Side-chain swaps in a minibinder against a Paraglaciecola lipoprotein domain

The target was an ABC-type transport auxiliary lipoprotein component domain-containing protein from Paraglaciecola, and the sequence used may be just one domain of it.

Target sequence: MVGLSACSTKPLDVNYYVLSPPKPVEHIKHKDDVRQVKLNKIMLADYLRQSSIAMQVAENQMYFSRQDVWAESLETAILSALLRDLNQNTTIQYSSYQSPDTHTDNISLTIHIESFHASDKSKVVSSGRYWLFDPIKPKKLEKPFYFSLTLEQDGYSHAISQQRQLLSLLAKDIQLELDQWNVTTSQH

Starting minibinder, 66 residues: SEENETPEAKRERLELIQLIKHAAEKKGGIVSLILSDARGEAKRIGRSPEWLEEVYRRLKREAEAQ

Folding the sequences together gives this model.
């Protein structure tokens, strides 16, 4: 129905999405006397530094949703999701760069997300690289990653759930790498 | 024909048609994501869901006829 009003005020209905569904209270704070892996600020490719949900519609073409947007910055959402997953099923303790830190010997984890979107191959993809640095041994590693999952249902809720799962795959990859590093817990 | 459509209204309609065409040229789950935006834009500019579905079906047939 086309209106003849000189000034249309029909608002665009905006849907806000969170990457992680709400869950019960998170795991209790890590022990202060244990060496930690510090997850630094998440580095994002430029196209990810906006609220519009991105999707790849051709080899070199992106489409940015006008109505379906992230409820918080992807940097914040990815940091929170990764910390949750990294701290599951492990004796290694992971903390945010934002947490107060009295240890100077923490292992540093830096992650650069270069791709994080639904694609025209009906998959969600994540790619980039991460860096690990242990100042004590010393030891360092730079490792690229690429993960994809198939879109099996219609709609943004499923696509976002699959994108959340890509972060779980990344977290598992990092955990397996650090398990090989034999991170030592402090004795106190 | 245009039916006395303003230039601004024509631009909005043509942009929406291009978004619908984008969806018609794709397959799989990505189509539902693009169509979600198309439905919202159609609502914003006063186009019915039936109009959108008809445009989509027409453009889908055209894409498949190639």
């Amino acid at each position: 129905m086309v209106g003849l009003s000189a000034c249309s005020t029909k608002p665009l209905d905006v849907n806000y999405y969170v990457l992680s569904p709400p869950k019960p209270v998170e795991h209790i704070k890590h022990k202060d006397d244990v060496r930690q892996v510090k997850l630094n600020k998440i580095m994002l490719a430029d196209y990810l530094r906006q609220s519009s949900i991105a999707m790849q519609v051709a080899e070199n073409q992106m489409y940015f949703s006008r109505q379906d947007v992230w409820a918080e910055s992807l940097e914040t959402a990815i940091l929170s999701a990764l910390l949750r997953d990294l701290n599951q099923n492990t004796t290694i303790q992971y903390s945010s760069y934002q947490s107060p830190d009295t240890h100077t010997d923490n292992i540093s984890l830096t992650i650069h997300i270069e791709s994080f979107h639904a694609s025209d191959k009906s998959k969600v993809v994540s790619s980039g690289r991460y860096w690990l640095f242990d100042p004590i041994k010393p030891k360092k590693l730079e490792k690229p990653f690429y993960f994809s999952l198939t879109l099996e249902q219609d709609g943004y809720s499923h696509a976002i759930s699959q994108q959340r799962q890509l972060l779980s795959l990344l977290a598992k990859d990092i955990q397996l790498e650090l398990d090989q590093w034999n991170v030592t817990t402090s004795q106190h | 024909s245009e039916e006395n459509e303003t230039p601004e209204a024509k631009r909005e309609r043509l942009e929406l048609i291009q978004l619908i065409k984008h969806a018609a040229e794709k397959k799989g789950g990505i189509v539902s994501l693009i169509l979600s935006d198309a439905r919202g834009e159609a609502k914003r500019i006063g186009r019915s869901p039936e109009w959108l579905e008809e445009v989509y079906r027409r453009l889908k047939r055209e894409a498949e006829a190639q």

The site on the target included strand residues M55, V57, Y63 and A118 to S122, loop residues around L12, R66 and D154, and helical Y156. The binder met it mainly through its second helix, with further contacts from the first helix and the connecting loop. All structures and outcomes here were computed, and none was checked by experiment. Each mutant carried one swap in the binder and was compared with the reference, the best design up to that point.

Mutant 1. With R47K, computed binding went up by a large margin. Neither side chain at this binder loop position held a steady contact with the target. Elsewhere, binder I30 gained packing on target S122 and binder I34 on target V57, while binder D37 gained packing on target Y156 and lost its hydrogen bond to target Y63. The effect was presumably indirect, and the contacts did not reveal its cause. The mutant became the reference.

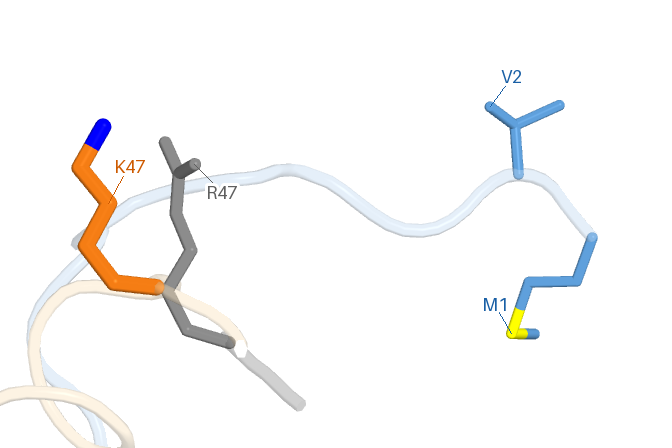
R47K near target M1 and V2, with the old side chain in gray, the new one in orange and target residues in blue. These views use one predicted model apiece and draw its polar contacts as dashes; some don't hold up in repeat predictions, and the text doesn't count them.

Mutant 2. K26R came out far behind in the prediction. In the loop between the binder's helices, lysine had packed on target D120 and formed a salt bridge with it. Arginine instead lay against target V57 and hydrogen-bonded to its backbone. Binder K27 and I30 lost their backbone hydrogen bonds to target S122, and binder H22 came off target V57. Although the charge was conserved, the larger group may have unseated the neighboring backbone. The swap was dropped.

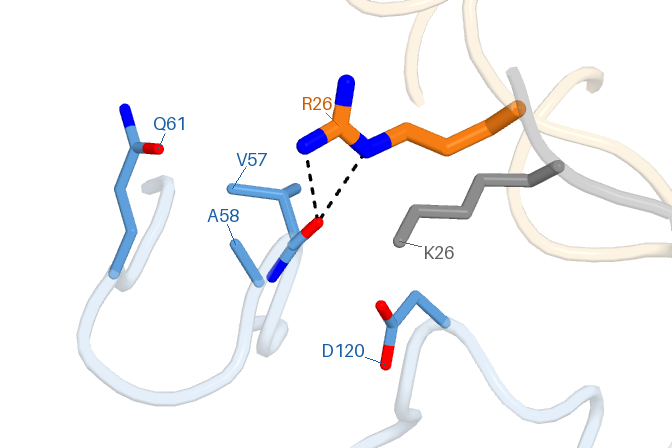
K26R with target V57, A58, Q61 and D120.

Mutant 3. I34T was predicted to impair binding severely, and no reliable pose emerged. The isoleucine, in the second helix, had packed on target V57. Threonine is also branched, but smaller and polar, so it probably made a poor cover for that hydrophobic side chain. Isoleucine stayed.

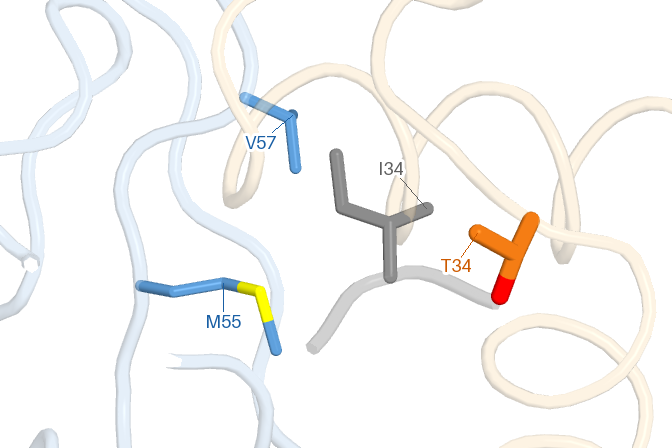
I34T laid onto the reference pose, with target M55 and V57.

Mutant 4. D37W was far inferior by the score. The aspartate, midway along the second helix, had hydrogen-bonded to target S65 and Y156 and packed among them, M55 and Y63, though it sat near the like charge of target D68. Tryptophan packed on target M55, Y63, F64 and S65, but made neither hydrogen bond and lost touch with Y156. The indole was probably too bulky for this position, and the reference was unchanged.

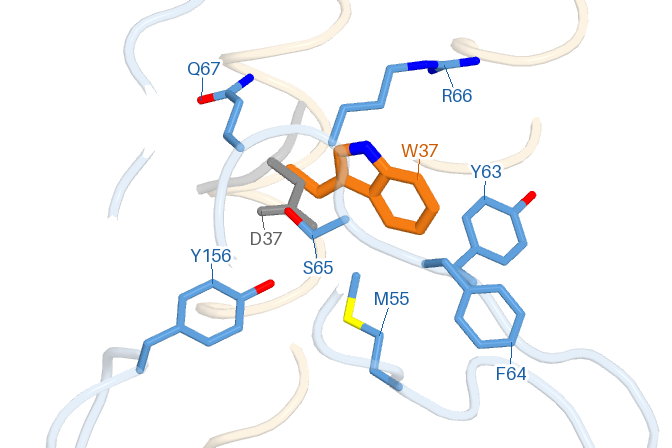
D37W with target M55, Y63, S65, Y156 and neighbors.

Mutant 5. Computed binding went down sharply with R44Y, which gave no trustworthy pose. Near the end of the second helix, arginine had packed on target L12 despite lying close to the positive charge of target R66. Tyrosine removed that charge pairing, but a rigid ring may have been unable to follow the path of the flexible chain. It was not kept.

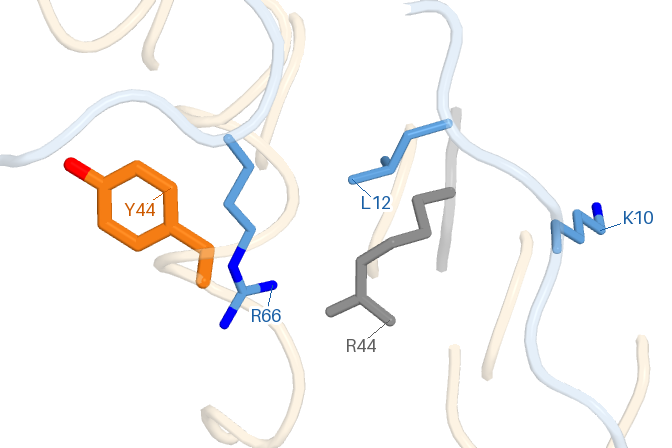
R44Y laid onto the reference pose, with target K10, L12 and R66.

Mutant 6. G29P came out ahead in the prediction. At the start of the second helix, glycine had offered a backbone hydrogen bond to target S122. Proline gave this up and packed on target L151 and Q153. Binder K26 traded its salt bridge with target D120 for a hydrogen bond to the backbone of target V57, and binder I30 shifted its packing from target M55 toward D120. Proline suits the first turn of a helix, so it may have stiffened the binder while adding contact surface. This mutant, which also carried K47, became the reference.

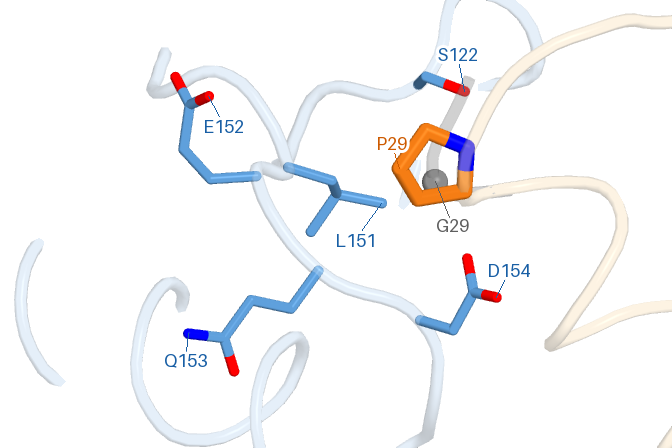
G29P with target S122 and L151 through D154.

Mutant 7. R44M was predicted to impair binding. Methionine packed on target L12 and R66, as arginine did in this reference, and removed the like-charge pairing. Binder E41 also gained a hydrogen bond to target Y63. These contacts did not account for the loss, which suggested that arginine supplied something beyond nonpolar packing. R44 remained.

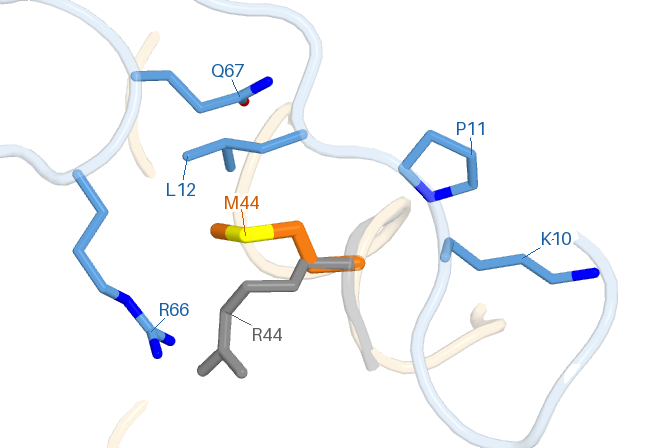
R44M with target K10, P11, L12, R66 and Q67.

Mutant 8. E41Q left computed binding about level. The glutamate, on the second helix, had formed a salt bridge with target R66, and glutamine hydrogen-bonded to and packed on the same residue. Binder D37 lost its packing on target M55. A neutral polar partner apparently served R66 about as well as a charged one, but the swap was not adopted.

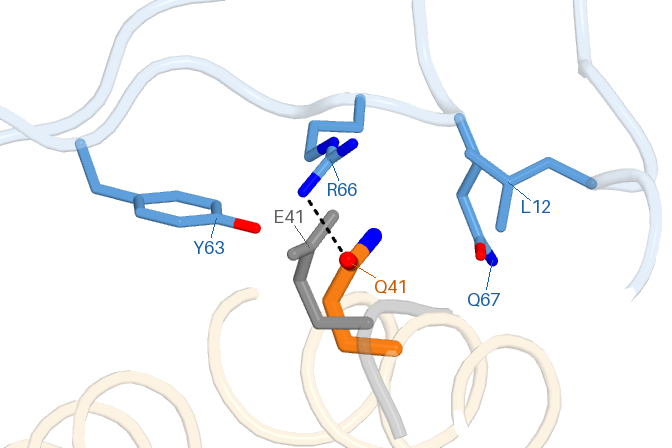
E41Q with target L12, Y63, R66 and Q67.

Mutant 9. I30L came out behind in the prediction. Early in the second helix, isoleucine had packed along target A118, S119, D120 and S122, with a backbone hydrogen bond to S122. Leucine reached target M55 and V57 but lost both the packing and the bond at S122. Binder K27 also lost its backbone bond to that serine, and binder I34 came off target M55. New contacts elsewhere did not compensate. Moving the side-chain branch probably shifted how the helix sat, and isoleucine was retained.

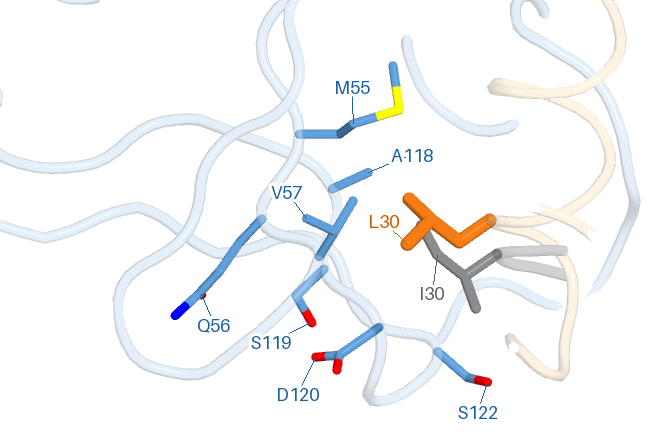
I30L with target M55, V57, A118, S119, D120 and S122.

Mutant 10. For K26N, the score was essentially unchanged. In this reference the loop lysine packed on target V57 and D120 and hydrogen-bonded to the V57 backbone. Asparagine kept that bond and the D120 packing, although binder I30 lost touch with D120. A positive charge seemed unnecessary here. The reference stood.

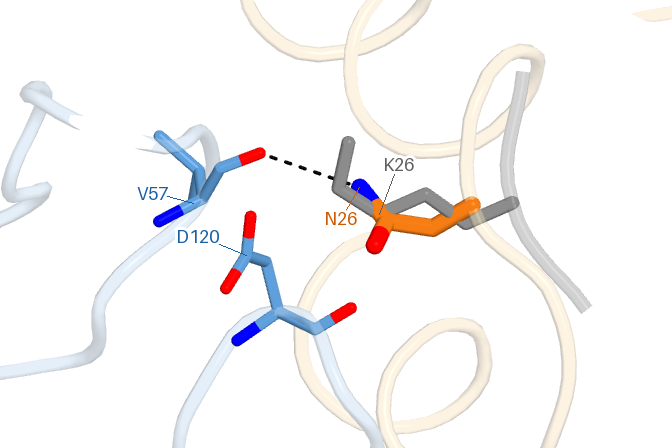
K26N with target V57 and D120.

Mutant 11. D37G finished about even in the prediction. Glycine only grazed target Y63 and Q67, giving up the aspartate's packing and its hydrogen bonds to target S65 and Y156. It also removed the negative charge beside target D68. Meanwhile binder K26 regained its salt bridge with target D120, and binder E41 bonded to target Y63. The aspartate's useful contacts may have been roughly offset by the cost of its charge. Glycine was not carried forward.

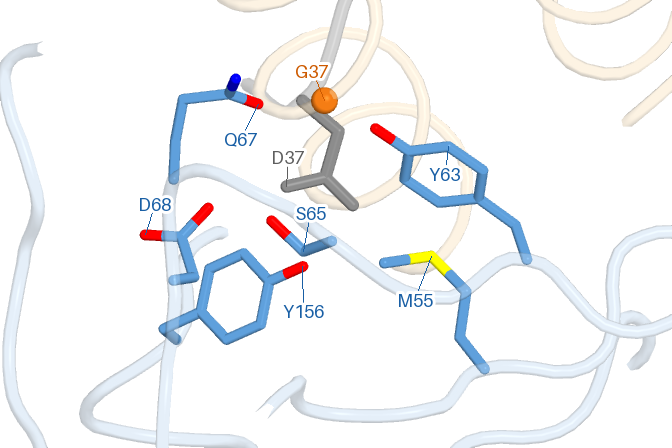
D37G with target M55, Y63, S65, Q67, D68 and Y156.

Mutant 12. S48V was predicted to impair binding greatly, leaving no dependable pose. This binder loop serine had no steady target contact, so the interface offered no explanation. Serine often caps the start of a helix, which valine cannot do, and the damage may have been to the binder's own fold. The swap was discarded.

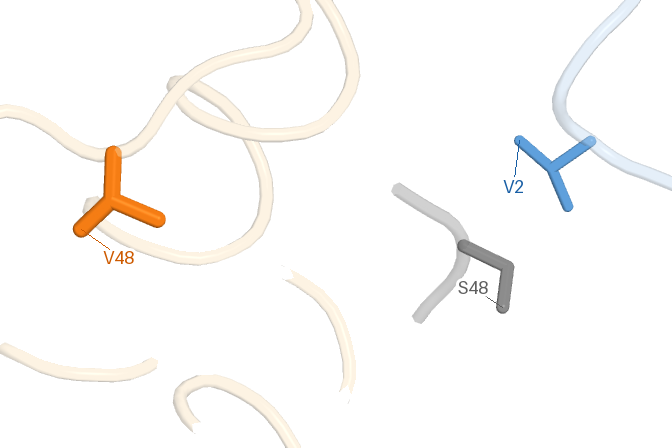
S48V laid onto the reference pose, with target V2.

Mutant 13. Computed binding held about steady with K26G. Glycine lost the lysine's contacts with target V57 and D120 and made no lasting ones of its own. Together with the asparagine result, this implied that the side chain contributed little, and that arginine had done harm by disturbing its surroundings. The reference kept K26.

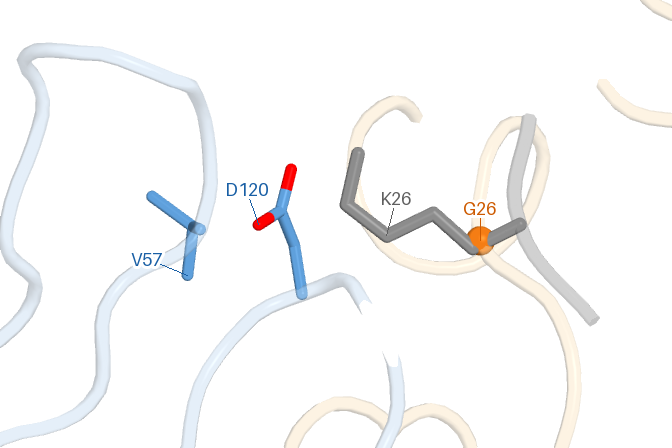
K26G with target V57 and D120.

Mutant 14. D37N was superior by the score. Asparagine preserved the hydrogen bonds to target S65 and Y156 and the packing on target Y63, while packing less widely overall. It also removed the like charge beside target D68. Binder K26 switched from the target V57 backbone to its salt bridge with D120. The amide probably kept the benefits of aspartate without the repulsion, whereas glycine had given up both. The mutant became the reference.

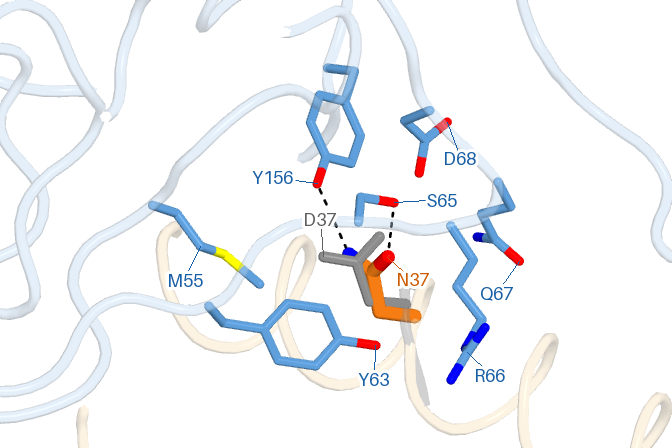
D37N with target M55, Y63, S65, D68, Y156 and neighbors.

Mutant 15. S36L made little difference to predicted binding. The serine, on the second helix, had hydrogen-bonded to target Q67 through both backbone and side chain. Leucine kept the backbone bond and packed on target Y156. Binder N37 gained packing on target M55 and S65, while binder L33 lost M55. A polar contact seemed to have been exchanged for a nonpolar one of similar worth, and serine stayed.

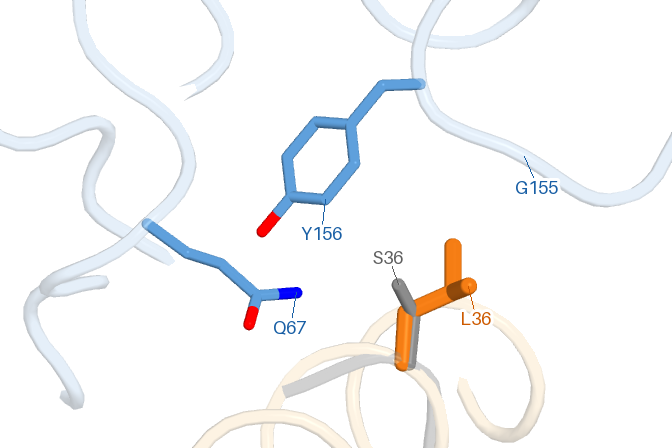
S36L with target Q67, G155 and Y156.

Mutant 16. With N37K, computed binding went down steeply. The binder took a different pose, in which lysine had no steady target contact, so the asparagine's bonds to target S65 and Y156 were gone. A positive charge might have been expected to suit nearby target D68, but lysine was probably too long for the space, much as tryptophan had seemed too bulky. N37 was retained.

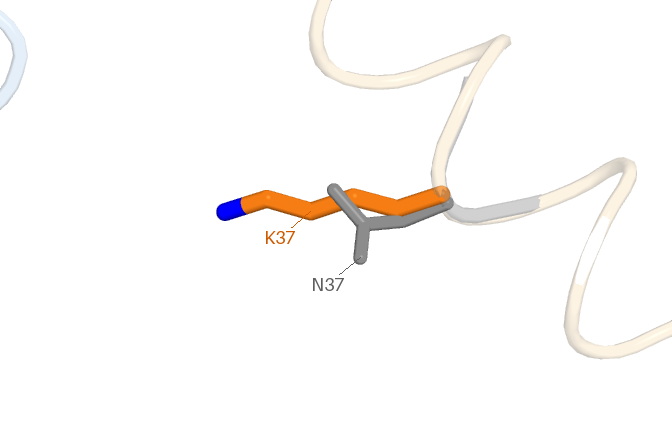
N37K, with the earlier binder laid onto the new pose and no target residue close enough to draw.

Mutant 17. R44I was inferior by the score. Isoleucine still packed on target L12 and R66, but the backbone-to-backbone hydrogen bond that R44 made with target K10 in this reference disappeared. Binder L33 also came off target M55, although binder N37 and E41 gained contacts. As with methionine and tyrosine, removing the charge near target R66 did not pay, perhaps because arginine's length and polar tip better suited this end of the helix. The swap was dropped.

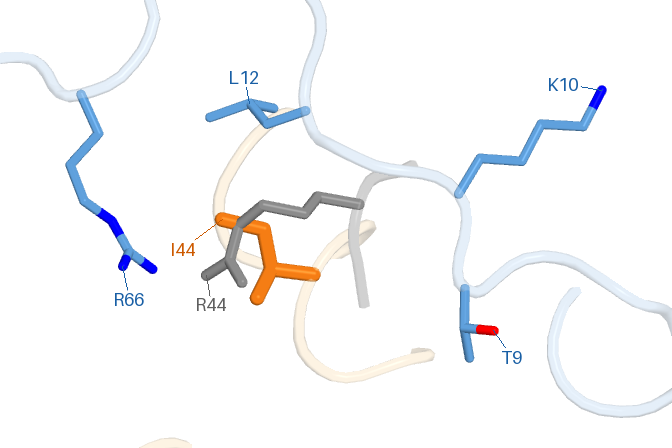
R44I with target T9, K10, L12 and R66.

The best design overall was mutant 14, which combined R47K, G29P and D37N. It came out far ahead of the start in the prediction, with a confidently modelled interface.

Final sequence: SEENETPEAKRERLELIQLIKHAAEKKGPIVSLILSNARGEAKRIGKSPEWLEEVYRRLKREAEAQ

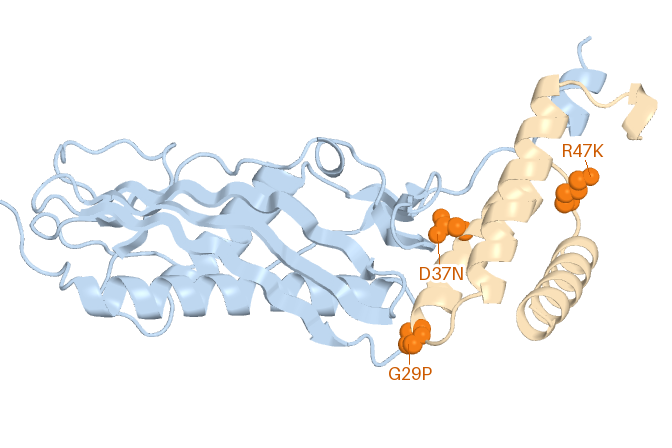
The final complex, with the target in pale blue, the binder in pale orange and the side chains that differ from the start as orange spheres.

For this target, the predictions favored a second helix with closely fitting hydrophobic residues: proline at binder position 29 against target L151 and Q153, isoleucine at 30 along target A118 to S122, and isoleucine at 34 on target M55 and V57. Designs that lost the backbone bonds from both binder K27 and I30 to target S122 fared worse. Position 37 did best with a small, neutral amide bonding to target S65 and Y156, and position 44 with arginine on target L12 and R66. Off the interface, lysine at 47 and serine at 48 were preferred. Binder L19, H22, S32, L33 and K43 also made contacts but were never varied.

Binder position 26 tolerated asparagine or glycine, 36 leucine and 41 glutamine. The predictions argued against arginine at 26, leucine at 30, threonine at 34, long or bulky side chains at 37, hydrophobic or aromatic replacements at 44, and valine at 48.